Engineer: The target is protein-L-isoaspartate O-methyltransferase from Actinomycetota: MPRTMEGLARLIARERVAPWIVDAFRAVDRADFAPVGGRERAYRDRPIGLPQAQTTSQPSLIARMVDACAIEPGDHVLEVGTGYGFQTAILGRRATTVVSVERVEELAGAASNNLERAGVANVTVVRGDGWLGVREEAPFDAIIVSAAASEIPQALVEQLREERRLVIPLRGVSDDAVYVFEKVAGQLASGRLLTPARFVPLVPPAGW

The starting nanobody, numbered sequentially along its chain: EVQLVESGGGLVQAGGSLRLSCVASGIITSNHVMAWYRQPPGNERDWVATIYKSSTFYADSVKGRFTVSRDNAKNTLYLQMNSLEPEDTATYYCWDVSRQIWGQGTLVTVSS

Analyst: Every structure and binding effect discussed here is computed, not measured.

Engineer: In CDR3, the binder's S98 hydrogen-bonds to the target's Y179. Is the S98Y variant predicted to be better, worse or a tie?

Analyst: Much worse, so the starting design remains the parent sequence. The model finds no reliable placement for the variant. Losing the serine's bond or adding a bulky ring might matter, but the contacts don't establish a cause.

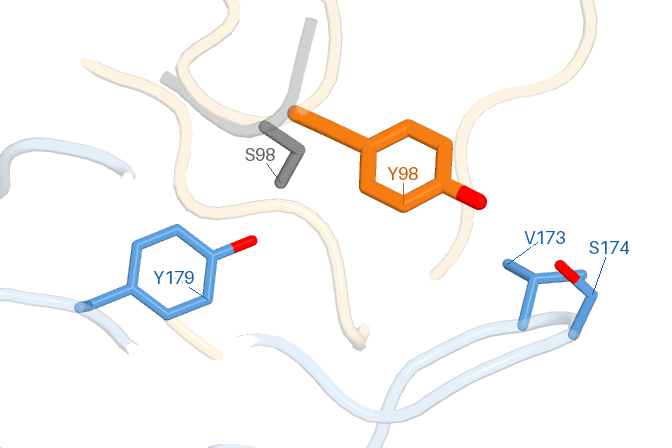
S98Y laid onto the parent's pose near target V173, S174 and Y179, with the old side chain gray, the new one orange and target residues blue. These views use one predicted model apiece and draw its polar contacts as dashes; a bond that most other predictions lack is treated as absent in the text.

Engineer: The binder's Y52, in CDR2, lies against target S150, E151, I152 and L170 and hydrogen-bonds to the backbone of R171. With Y52W, does predicted binding go up, down or stay flat?

Analyst: Sharply down, with no trustworthy pose. Tryptophan is still aromatic, but it is larger and lacks the hydroxyl, so it probably can't reproduce tyrosine's combination of fit and hydrogen bonding.

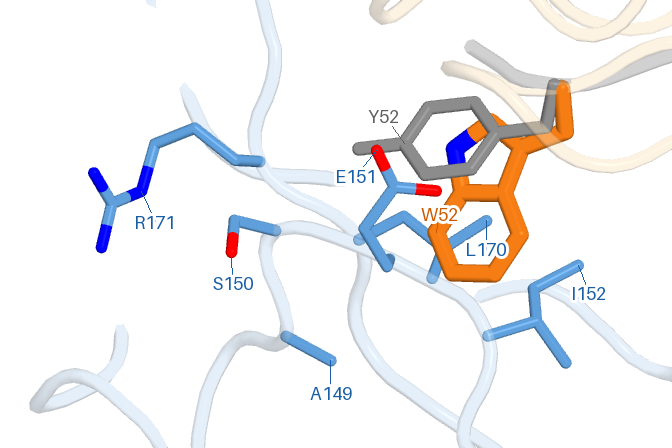
Y52W overlaid on the parent's pose, with target A149 to I152, L170 and R171.

Engineer: Back to the binder's S98 and its bond to target Y179. Does S98F give better predicted affinity than the parent sequence has?

Analyst: Yes, and it becomes the parent sequence. F98 gives up the bond and settles against target A177 and L193, while binder S55 gains a hydrogen bond to the backbone of target I152. Covering those nonpolar side chains plausibly outweighs the lost bond. Bulk alone can't explain the S98Y result, then, since tyrosine adds only a hydroxyl to this ring.

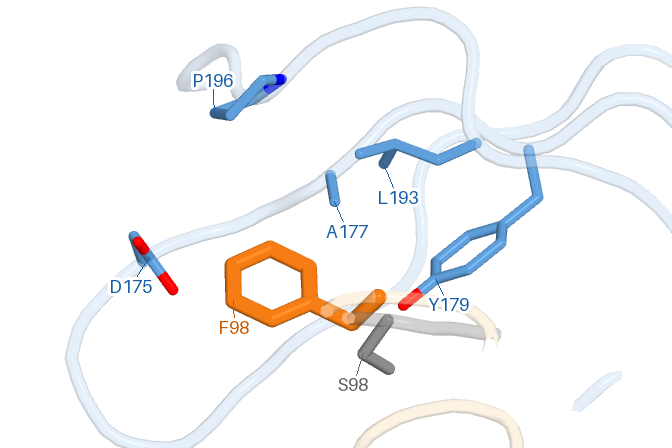
S98F beside target D175, A177, Y179, L193 and P196.

Engineer: The binder's K53, in CDR2, hydrogen-bonds to the backbone of target S150 and rests against E151. Would K53Y be expected to help or hurt the interaction?

Analyst: Hurt, and badly. No convincing complex emerges. A rigid ring may fit poorly where a flexible, positively charged chain lies beside the target's acidic E151.

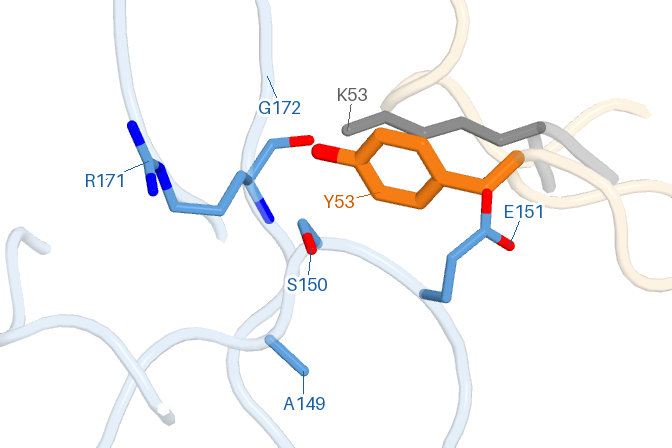
K53Y superimposed on the parent's pose, near target A149 to E151, R171 and G172.

Engineer: Also in CDR2, the binder's S55 hydrogen-bonds to target E151 and to the backbone of I152, a residue it also leans on. After S55D, is the binder modelled to bind more or less avidly?

Analyst: Far less avidly, it seems, and its position becomes uncertain. Aspartate replaces a hydrogen-bond donor with a negative charge next to the target's E151, so repulsion is a likely cause.

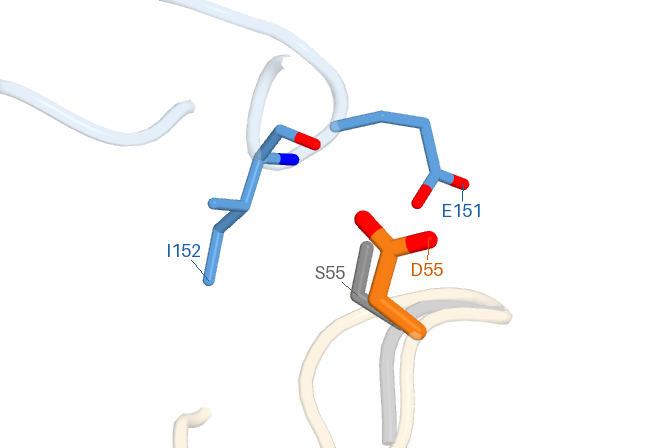
S55D laid onto the parent's pose beside target E151 and I152.

Engineer: In CDR1, the binder's T29 only grazes target V173. Does T29A weaken or strengthen predicted binding?

Analyst: Neither; it's about steady, and the parent sequence keeps threonine. Alanine grazes V173 too, and binder T50 picks up a contact with target A189. Position 29 appears too peripheral for this trimming to matter.

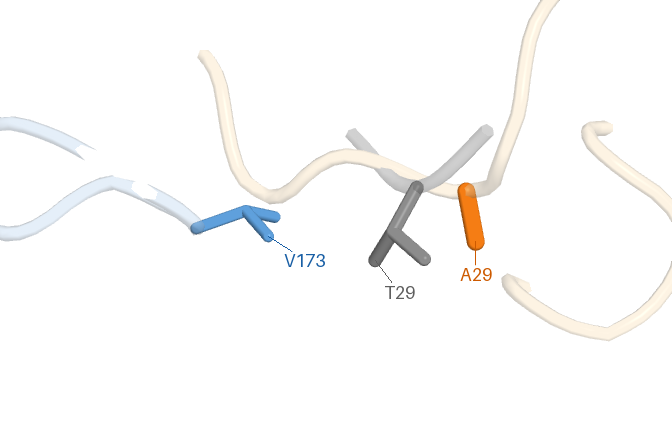
T29A next to target V173.

Engineer: The binder's Y58, in CDR2, hydrogen-bonds through its backbone to target Q187. How would you tag the prediction for Y58G: better, worse or tie?

Analyst: Far worse, with no dependable pose. That contact doesn't explain it, because glycine keeps the backbone atoms. Perhaps removing the ring and adding flexibility unsettles the strand that presents them.

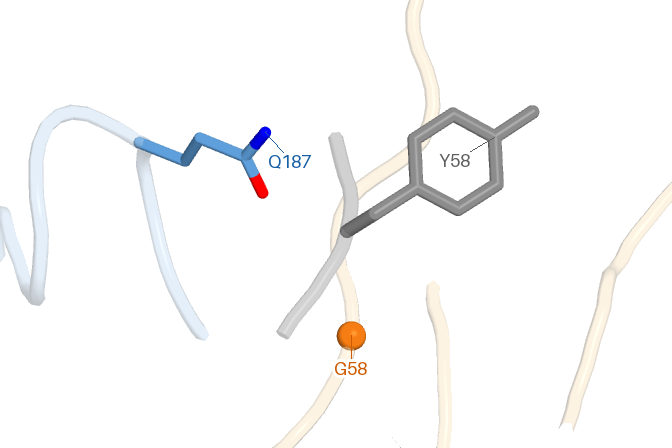
Y58G with target Q187.

Engineer: In CDR3, the binder's V97 nestles against target Y179, S190 and R192. Up, down or flat for computed binding with V97I?

Analyst: Steeply down, and the model can't settle on a binding arrangement. Isoleucine adds just one carbon, which suggests there is little spare room among those target residues.

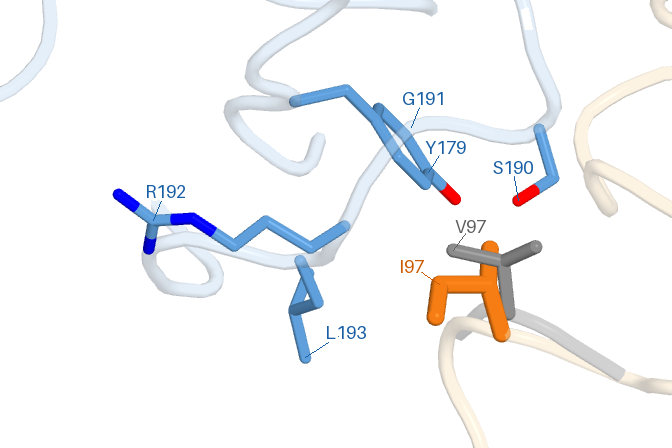
V97I overlaid on the parent's pose, with target Y179 and S190 to L193.

Engineer: K53S/V97S changes two binder residues: the lysine that meets target E151 and bonds to the S150 backbone, and the valine against target Y179, S190 and R192. Does predicted affinity beat that of the parent sequence?

Analyst: No, it's about equal, and neither mutation is kept. S53 hydrogen-bonds to target E151, while S97 still touches Y179 and bonds to the backbone of G191. Small polar side chains seem to fit, with new bonds perhaps replacing the lost contacts. A gain at one position could also be masking a loss at the other.

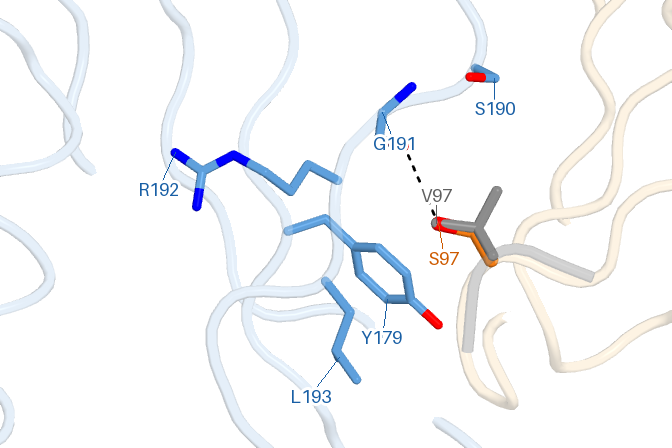
V97S from the K53S/V97S variant, with target Y179 and S190 to L193.

Engineer: The binder's Y52 now bonds to the backbones of both target A149 and R171, while lying against S150, E151, I152 and L170. Should we expect Y52D to help or hurt?

Analyst: Hurt, severely, leaving no credible pose. Aspartate is too short to fill the ring's place and brings negative charge near target E151. Together with Y52W, this suggests that the site depends on tyrosine's particular shape and hydroxyl.

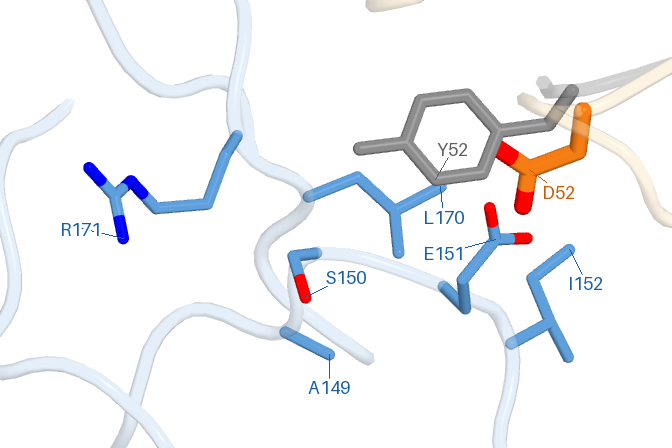
Y52D superimposed on the parent's pose, among target A149 to I152, L170 and R171.

Engineer: The binder's N31, in CDR1, contacts target V173, and its F98 lies against target A177 and L193. After N31G/F98Y, is binding predicted to be more or less avid?

Analyst: More avid, and both mutations enter the parent sequence. G31 only brushes target R171, G172 and V173. Y98 keeps A177 and L193 and adds Y179 and P196, covering more of that largely nonpolar patch.

Engineer: How does that square with S98Y?

Analyst: The two variants differ only at binder position 31, so tyrosine's predicted effect seems to depend on it. Glycine may give the loops room or freedom to seat the ring, though the contacts don't show how. With no variant pairing G31 and F98, the gain over the previous parent can't be assigned to either mutation.

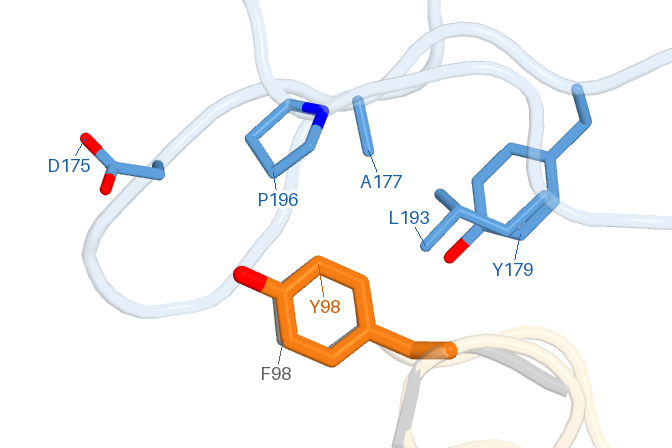
F98Y from the N31G/F98Y variant, beside target D175, A177, Y179, L193 and P196.

Engineer: The binder's Q100, in CDR3, makes only glancing contact with target L193. In the model, does Q100V weaken or strengthen binding?

Analyst: Neither, really, so glutamine stays. Valine makes no consistent contact with the target. A nonpolar side chain might suit a leucine neighbour, but this one is probably too short to reach it.

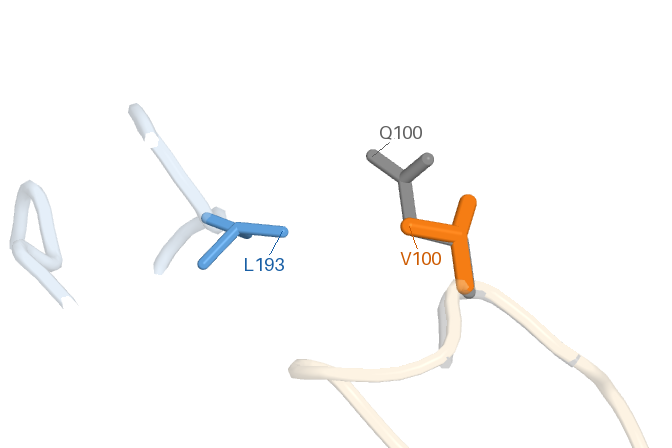
Q100V near target L193.

Engineer: S55G/V97Y replaces the binder serine bonded to target E151 and the I152 backbone, along with the binder valine against target Y179, S190 and R192. Is the prediction better, worse or a tie?

Analyst: Much worse, and the variant has no well-defined place on the target. Glycine removes the serine's hydroxyl, and tyrosine puts a large ring where even isoleucine seems too big. Either mutation could be responsible, or both.

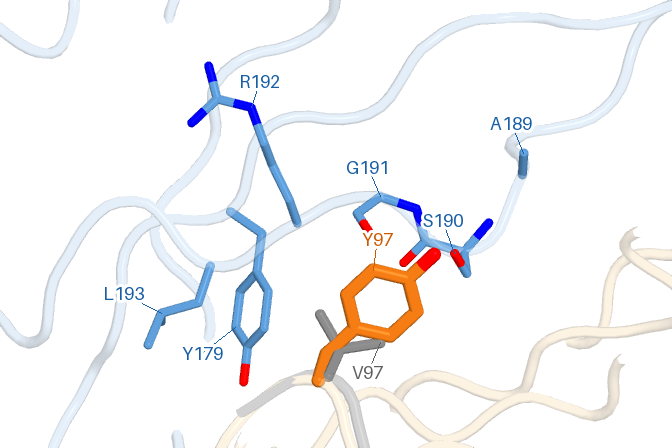
V97Y from the S55G/V97Y variant, laid onto the parent's pose with target Y179 and A189 to L193.

Engineer: In the current parent sequence, the binder's K53 only skims target S150, E151 and R171. Does K53R send predicted binding up, down or leave it flat?

Analyst: Up, and it joins the parent sequence. R53 hydrogen-bonds to the backbones of target S150 and R171 and lies against S150 and E151. Arginine keeps the flexibility and positive charge, and its broad tip offers several donors, which probably lets it bridge two target loops.

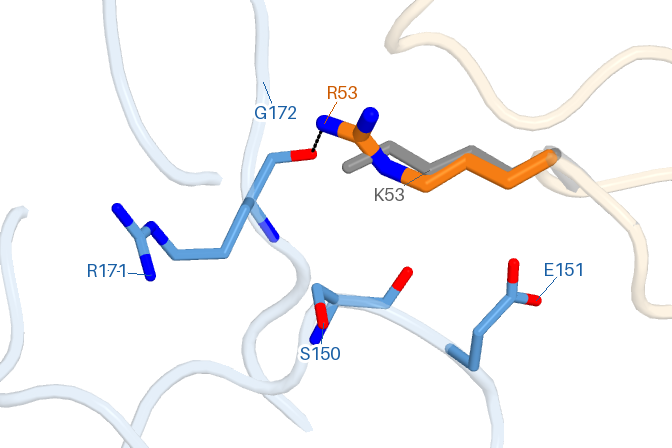
K53R among target S150, E151, R171 and G172.

Engineer: The binder's S55 now bonds to target E151 through both its backbone and its side chain, and still touches I152 and bonds to its backbone. Does S55E give better computed affinity than the parent sequence has?

Analyst: No, far poorer. E55 keeps the contacts with target I152, but sits against E151 with a like charge and no longer bonds to it. Binder S54 also loses both its bonds to E151, and binder R53 no longer rests against target S150. As with aspartate, repulsion is the likely cause, here apparently disturbing the neighbours as well.

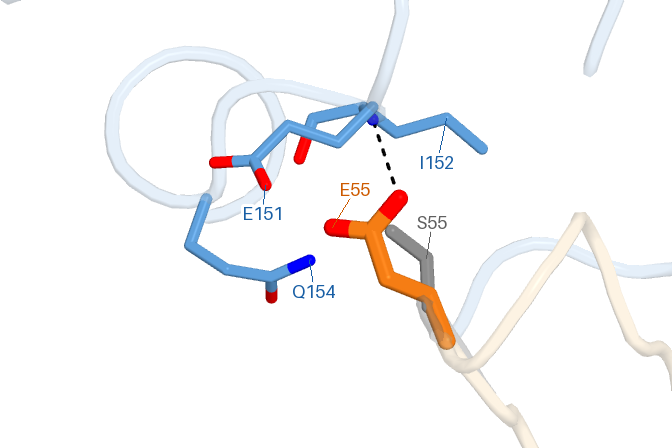
S55E beside target E151, I152 and Q154.

Engineer: Which design comes out best overall?

Analyst: The one carrying N31G/K53R/S98Y relative to the start. It is predicted to bind far better than the starting design, with a confidently modelled interface: EVQLVESGGGLVQAGGSLRLSCVASGIITSGHVMAWYRQPPGNERDWVATIYRSSTFYADSVKGRFTVSRDNAKNTLYLQMNSLEPEDTATYYCWDVYRQIWGQGTLVTVSS

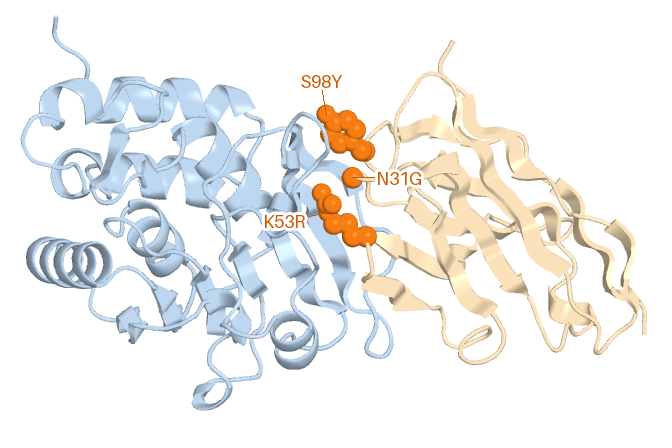
The whole final complex, with the target pale blue, the binder pale orange and side chains that differ from the start shown as orange spheres.

Engineer: What does this target want from a binder?

Analyst: The predictions favor a CDR2 rich in hydrogen-bond donors facing the target's A149 to I152 loop and R171. That means tyrosine at binder position 52, arginine at 53, and serines at 54 and 55 to engage target E151. They also favor keeping binder Y58.

In CDR3, they favor a small residue such as valine at 97 and an aromatic ring at 98 against target A177 and L193. Phenylalanine suits that spot, as does tyrosine when glycine occupies binder position 31. Binder V33, Y37, W47, T50 and F57 add contacts, mainly with target Y179, F181 and Q187 to S190, though no variant probes them. Binder positions 29 and 100 seem to matter little.

The changes to avoid, by these predictions, are acidic side chains near target E151, tryptophan at binder position 52, tyrosine at 53, glycine at 58 and anything larger than valine at 97.